Engineer: The target is a bacterial transposase IS200-like domain-containing protein: MAVRYKYFISNQTYFITFTILGWKYVFTEDKYCNLIYKWFDYMRNKYGNKIYGYVIMPNHAHFLIKLSEKSPVISRLIQNAKRFLAYQIVALLKEDNKTDLLKFFSDNACARTGAKHKIFEDRFDDLLIRSDKFFLQKLKYIHDNPCAKHWRLADNIVDYKYSSAANYERGEGYYKIDMPEY

The starting design is a 72-residue minibinder: MTDKERLVFILYYRAYRIQDAQAAGAGNDEELQRLIEQAKREAAETGSSVFRKLFDEVLDFLSSDGSDDLFD

Here is the predicted structure of the unmutated complex.
């Protein structure tokens, strides 16, 4: 029996989507987007997880993340991330006097959980990457998102600041990522 | 992963993007062929014969059907 080839994407790589409740615009400037990078730093340092790609859109974000053996399972990783991000987002919204957004998020909070605000949609957040082709398809989807007709946040994918597109195309982007390992 | 191996992956990703754009009528056949040839040269220089063969086979598969038959 012959192995035809090795995948450059190992197992435990996930495509992850976080969507802001009601599609509200939250990630509209550096300090809000930097919360995502703070979460990236935390899980890379604590668990050795790898960030293979990302985009932060005003109302949602996509990630390609490989979980290390030290990582919590994907469901717990996401739960912890959303909890951290929600707390930090609320703090920034209060600092910025975003009272309409705070009311919206507060009005949708579930009293049984004890949370005073609901920030994220309850959705299917993760897909296991099962092949190099699927990885490439999702990476392209992530990088093309800001230039889509509906968004038009940049003329060229490498010009959108909050994306890994420049990391791949130019070797350097706003946030330093991990390249896929063979 | 060596710097050469990263370069080969990046060239492969660029080639994938061009071939996907060709399916939507916006491609550039000459640029796609140049990228495939560059990726093959760089893969041959990696120093791992298994890695070079695997990447050569993937790149050849990607290029063999033209723009309309990318990986499913």
């Amino acid at each position: 029996m012959a192995v035809r080839y090795k995948y450059f994407i190992s197992n435990q790589t996930y495509f992850i989507t976080f969507t802001i409740l009601g599609w509200k615009y939250v990630f509209t400037e550096d300090k809000y987007c930097n919360l995502i990078y703070k979460w990236f730093d935390y899980m890379r340092n604590k668990y050795g997880n790898k960030i293979y790609g990302y985009v932060i859109m005003p109302n949602h974000a996509h990630f390609l993340i490989k979980l290390s053996e030290k990582s919590p399972v994907i469901s717990r990783l996401i739960q912890n991330a959303k909890r951290f991000l929600a707390y930090q987002i609320v703090a920034l919204l209060k600092e910025d006097n975003k009272t309409d957004l705070l009311k919206f998020f507060s009005d949708n909070a579930c009293a049984r959980t004890g949370a005073k605000h609901k920030i994220f949609e309850d959705r299917f957040d993760d897909l296991l990457i099962r092949s190099d082709k699927f990885f490439l398809q999702k990476l392209k989807y992530i990088h093309d998102n800001p230039c889509a007709k509906h968004w038009r946040l940049a003329d060229n994918i490498v010009d959108y600041k909050y994306s890994s597109a420049a990391n791949y195309e130019r070797g350097e982007g706003y946030y330093k990522i991990d390249m896929p390992e063979y | 992963m060596t710097d050469k191996e990263r370069l080969v992956f990046i060239l492969y990703y660029r080639a994938y993007r061009i071939q996907d754009a060709q399916a939507a009528g916006a491609g550039n056949d000459e640029e796609l062929q140049r990228l495939i040839e560059q990726a093959k040269r760089e893969a041959a220089e990696t120093g791992s014969s298994v890695f070079r063969k695997l990447f050569d086979e993937v790149l050849d598969f990607l290029s063999s059907d033209g723009s309309d038959d990318l990986f499913d």

Where do they meet?

Analyst: Every structure and binding outcome here is computed, not measured. The binder's first helix lays F9, Y12, Y13 and Y16 across a largely nonpolar patch that includes target F8, L136, L139 and Y168. Beside it, binder R14, R17 and D20 form salt bridges with target E169, D144 and K140, respectively. Each round changes the template, meaning the best design so far.

Engineer: Would I10S, R17M and L70A likely compromise the binder's hold?

Analyst: Yes, the predicted hold weakens, so the template stays. Binder I10 rested on target Y168, R17 paired with target D144, and L70 grazed target K133. The variant cannot be placed reliably. Losing the salt bridge may contribute, but no change is isolated.

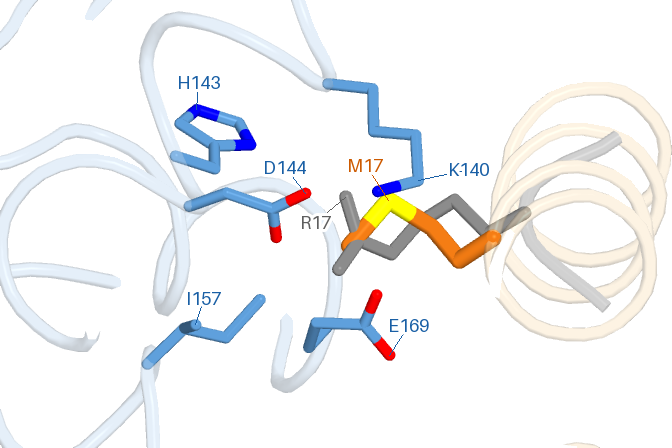
R17M is shown with the old side chain gray, the new one orange, and target residues including K140, H143 and D144 blue. Here and below, any dashes link polar atoms that lie close in one sampled model; only those that persist from model to model count as bonds in the text.

Engineer: Where does D69P stand relative to the template?

Analyst: About level in predicted binding, and it is not kept. Binder D69, in the tail loop, had no consistent partner. Proline gains a backbone hydrogen bond to target R4, apparently with little benefit.

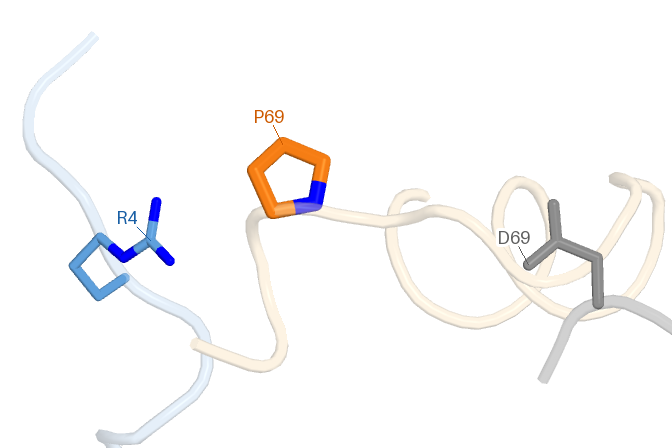
D69P is shown near target R4, with the old binder laid onto the new pose.

Engineer: Would M1S with I10A tighten or loosen the grip?

Analyst: Tighten it, by prediction, and both enter the template. At the binder's tip, serine keeps methionine's contact with target E181 but loses P180. In the first helix, alanine only brushes target Y168, where isoleucine packed. The binder shifts, and its R14 trades a hydrogen bond to the backbone of target E169 for packing against that residue. Smaller side chains may let the helix settle differently.

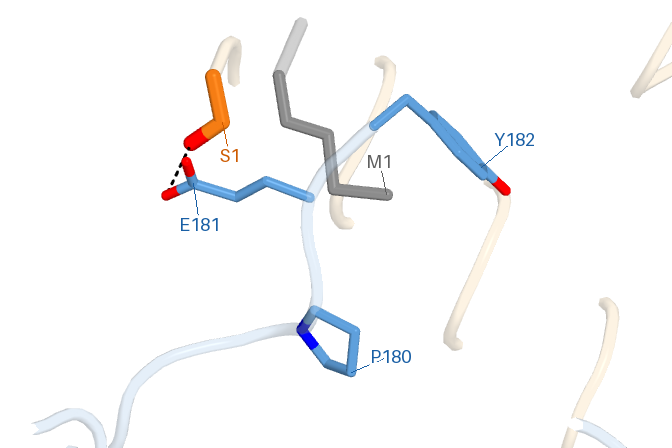
M1S is shown with target P180, E181 and Y182.

Engineer: Judge Y13H: does binding drop?

Analyst: Yes, predicted binding drops sharply, so tyrosine stays. Binder Y13 lay against target L136, L139, K140, H143 and Y168, hydrogen bonding to H143. Histidine yields no dependable pose. It is smaller and more polar, and probably suits the target's leucines poorly.

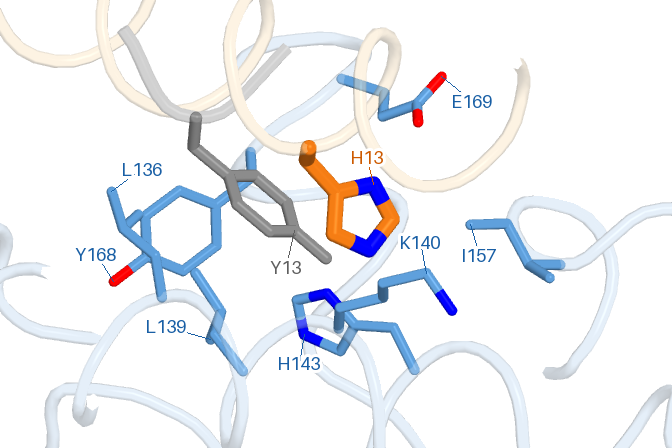
Y13H is shown with target L136, L139, K140, H143 and Y168.

Engineer: What is the expected affinity change for F9M with Y16W?

Analyst: A large decrease, and neither is kept. Binder F9 sat among target F8, F135, Y168 and P180, while binder Y16 covered target L136 and K140. The new arrangement is uncertain. Flexible methionine may fill the first site poorly, or tryptophan may crowd the second.

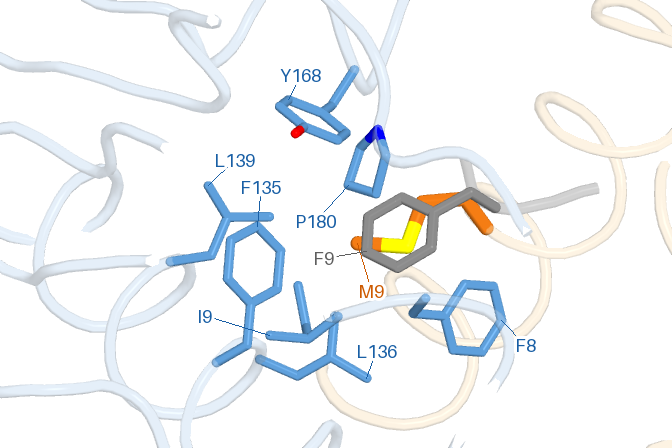
F9M is shown with target F8, F135, Y168 and P180.

Engineer: Would Y16M with K53R likely compromise the hold?

Analyst: Yes, the modelled hold is weaker, leaving the template unchanged. Binder Y16 leaned on target L136 and K140, while K53, in the binder's third helix, had no regular contact. With no trustworthy pose for the variant, the contacts don't explain the loss.

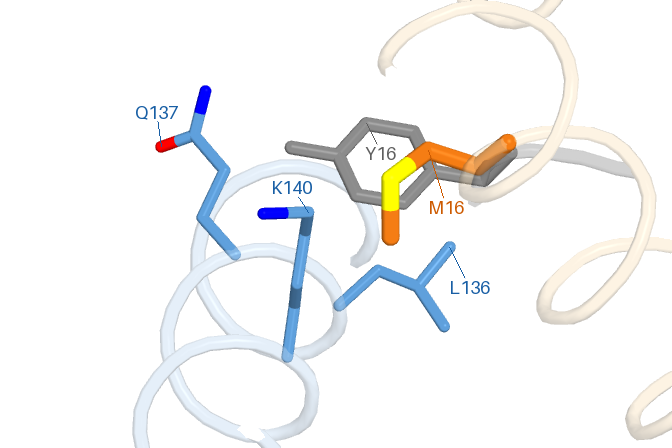
Y16M is shown with target L136, Q137 and K140.

Engineer: Where does the variant with F9I, Y13L and K53R stand?

Analyst: Ahead in predicted binding, so it becomes the template. Binder I9 keeps target F8, Y168 and P180 but loses F135. Binder L13 keeps target L136, L139 and K140, giving up Y168 and the hydrogen bond to H143. Binder R53 just reaches target Y7.

The pose moves, and binder R6 now lies against target Y168 and G171, hydrogen bonding to the Y168 backbone. Replacing rings with compact nonpolar side chains may allow that seating, though the credit belongs to the whole set.

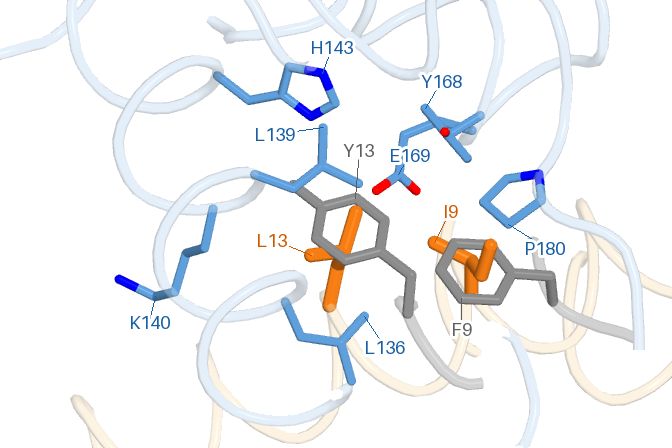
Y13L and F9I are shown with target L136, L139, K140, Y168 and P180.

Engineer: Would T2F, L35F and D72E tighten or loosen the grip?

Analyst: Loosen it, as computed, so they are dropped. Binder L35, in the second helix, touched target E169, and phenylalanine does not. Binder F2 finds no partner, and E72 only skims target A2. Binder L13 also loses target L136, and binder D69 its salt bridge to target K133. These losses may add up.

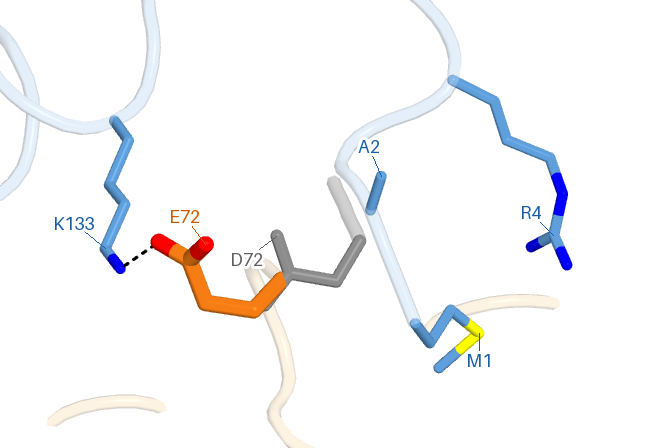
D72E is shown with target M1, A2, R4 and K133.

Engineer: Judge E5I: does binding drop?

Analyst: No, predicted binding climbs, and E5I joins the template. Glutamate at this first-helix position lay against target Y182, whereas isoleucine meets target F8 and P180. Binder I9 also gains target L136, though binder Y12 loses target F8. This lone change suggests that a nonpolar side chain suits those phenylalanine and proline rings better than a charged one.

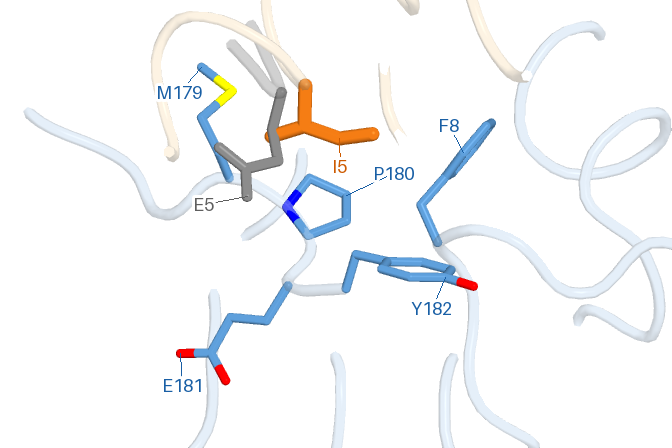
E5I is shown with target F8, P180 and Y182.

Engineer: What affinity change is expected for R6L, Y12N and F71I?

Analyst: A steep decrease, so the template stands. Binder R6 hydrogen bonded to the backbone of target Y168, Y12 covered target L136, and F71 had no lasting contact. No reliable pose emerges. Leucine's side chain cannot make that hydrogen bond, and asparagine offers little nonpolar surface, so either could be responsible.

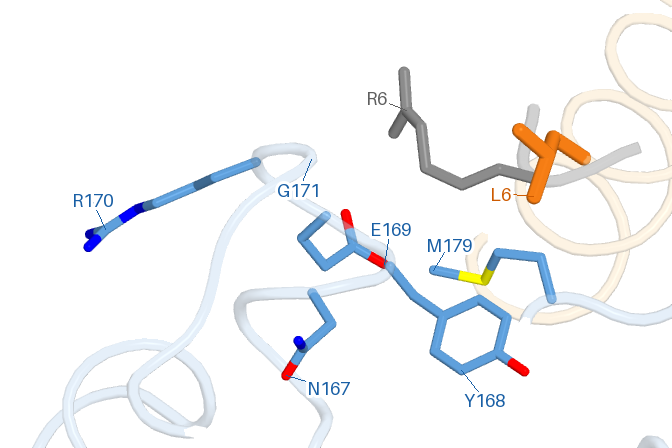
R6L is shown with target Y168, G171 and M179.

Engineer: Would I5L, L13E and E57M likely compromise the hold?

Analyst: Yes, severely in the prediction, and none is retained. Binder L5 keeps target F8 and P180 and adds E181 and Y182, while binder M57 meets target Y7 as glutamate did. Binder E13 loses target L136 but hydrogen bonds to target H143. The cost of burying a charge beside target L139 plausibly outweighs the added contacts.

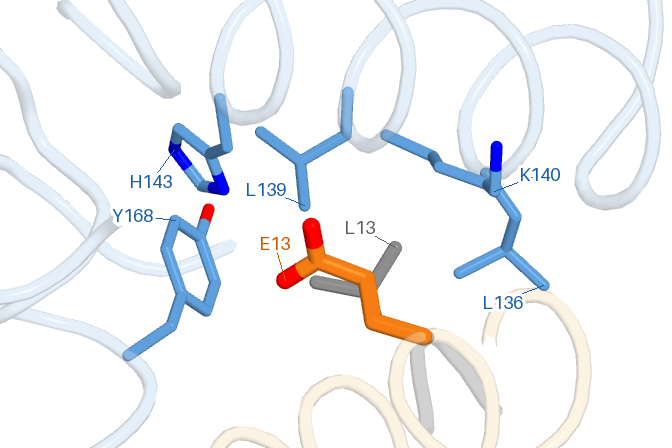
L13E is shown with target L136, L139, K140 and H143.

Engineer: Where do D56Q, E57G and L70M leave the binder?

Analyst: Ahead of the template in modelled binding, and all carry forward. In the binder's third helix, position 56 stays free of steady contact, and glycine gives up E57's contact with target Y7. Binder position 70 swaps a faint touch on target K133 for one on target Y5. The benefit may be indirect, since binder V8 now meets target F8 and binder F71 meets target K133.

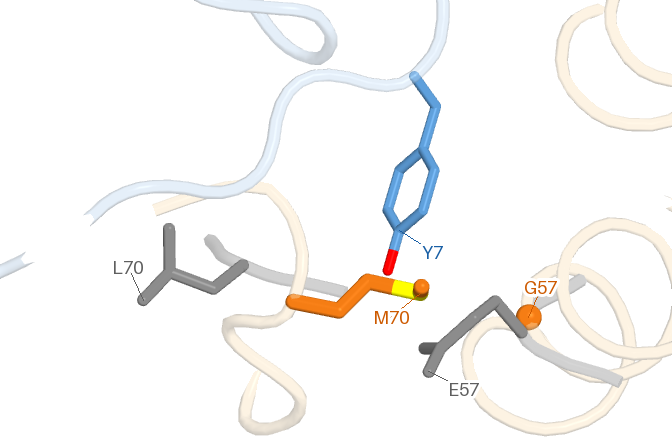
L70M and E57G are shown with target Y7, with the old binder laid onto the new pose.

Engineer: Would T2N, I9M and F71W tighten or loosen the grip?

Analyst: Loosen it greatly, by prediction, so they are discarded. Binder T2 touched target M179, I9 nestled among target F8, L136, Y168 and P180, and F71 lay along target D132, K133 and L136. The variant's placement is unresolved. Methionine at binder position 9 again accompanies a large loss, which makes it suspect, although it is not isolated.

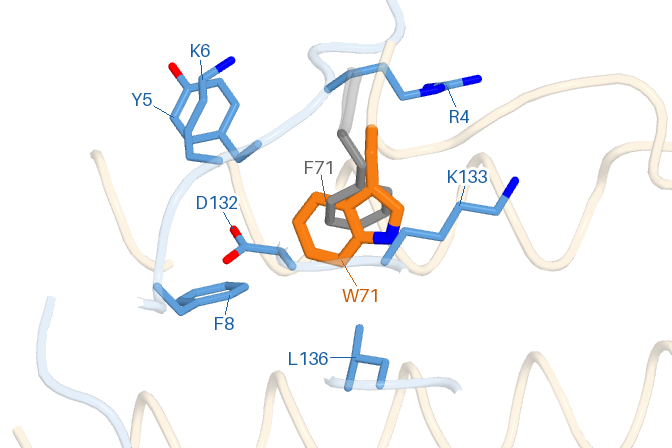
F71W is shown with target residues including D132, K133 and L136.

Engineer: Judge R14E, Y16R and D72Y: does binding drop?

Analyst: Yes, computed binding falls heavily, and the template stays. At binder position 14, a salt bridge with target E169 gives way to neighboring negative charges. Binder R16 loses tyrosine's contact with target L136 and sits by the positive target K140, while binder Y72 scarcely reaches target K133. Charge repulsion is a likely contributor.

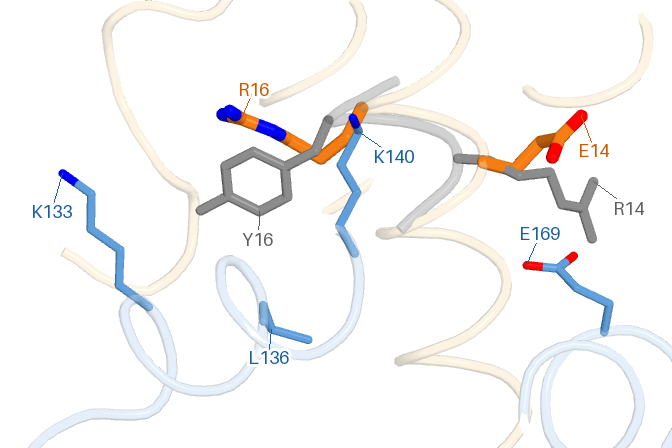
Y16R and R14E are shown with target K133, L136, K140 and E169.

Engineer: What is the expected affinity change for I5M with Y16M?

Analyst: An increase, making this the template. Binder M5 reaches target F8 and P180, where I5 by now touched only F8. Binder M16 keeps target L136 and K140 and adds Q137, and binder V50 gains target Y7. Flexible nonpolar chains may follow this surface well. Y16M was in a losing pair earlier, so its effect may depend on the surrounding residues.

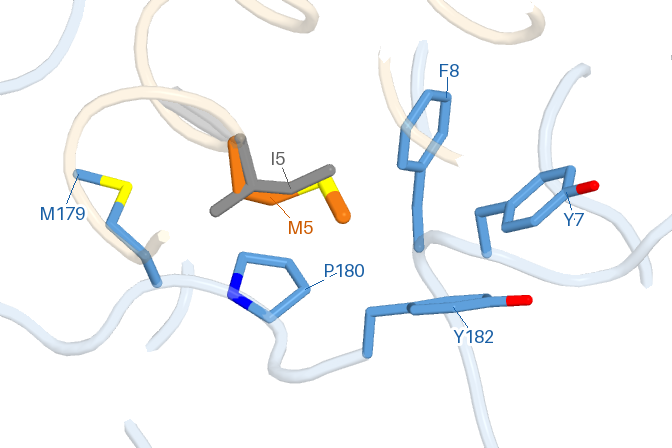
I5M is shown with target Y7, F8, M179, P180 and Y182.

Engineer: Would T2R, A39V and D72N likely compromise the hold?

Analyst: Unlikely; the predicted hold stays about the same, and so the template is kept. Binder position 2 grazes target M179 either way, and binder positions 39 and 72 remain without stable partners. Binder F71 loses target K133 at little apparent cost.

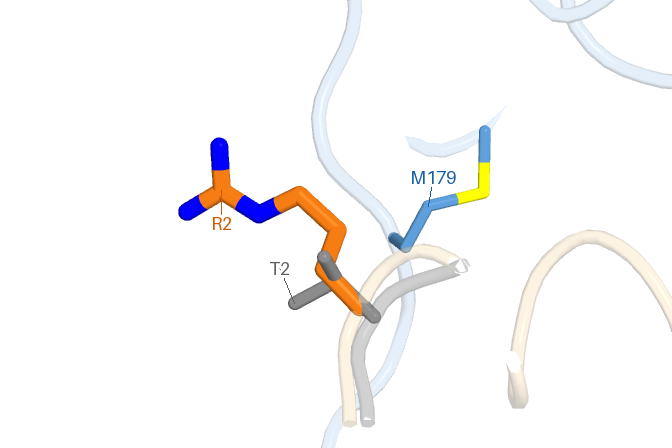
T2R is shown with target M179.

Engineer: Where does L13R with R53K stand?

Analyst: Far behind in predicted binding, and neither is adopted. Binder L13 fitted against target L139 and K140, while R53 only brushed target Y7 and Y182. The variant has no convincing pose. Arginine at position 13 is the likelier cause, bringing a long, positive side chain to a nonpolar spot beside a lysine.

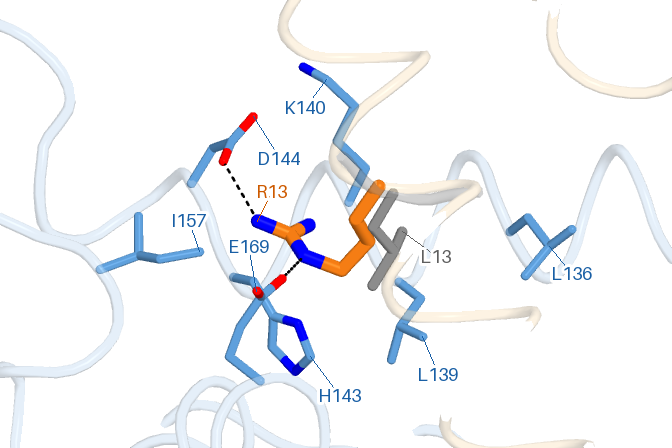
L13R is shown with target L136, L139, K140, H143 and D144.

Engineer: Which design comes out best overall?

Analyst: The template carrying M1S, E5M, F9I, I10A, Y13L, Y16M, K53R, D56Q, E57G and L70M, which is predicted to bind far better than the start, with a confidently modelled interface: STDKMRLVIALYLRAMRIQDAQAAGAGNDEELQRLIEQAKREAAETGSSVFRRLFQGVLDFLSSDGSDDMFD

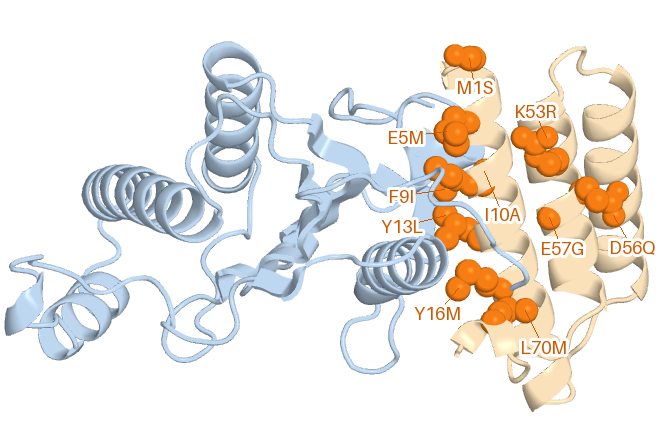
The final complex is shown with the target pale blue, the binder pale orange, and side chains that differ from the start as orange spheres.

Engineer: What does this target want from a binder?

Analyst: The predictions favor a helix with a nonpolar face of moderate bulk. Binder M5, V8, I9 and Y12 gather around target F8, with I9 also reaching target L136, Y168 and P180, and small A10 against target Y168. Binder L13 and M16 together cover target L136, Q137, L139 and K140. From the binder's third helix, V50 and L54 add packing at target Y7.

Around that face, they favor matched polar partners: binder R6 for the backbone of target Y168, and binder R14, R17 and D20 for target E169, D144 and K140, respectively.

They argue against histidine or a charged residue at binder position 13. On the weaker evidence of grouped changes, they also disfavor methionine at 9, an acid at 14, arginine or tryptophan at 16, and removing the arginine at 6 or 17. Extra contacts alone do not assure better predicted binding, especially when they come with a charge in the nonpolar patch.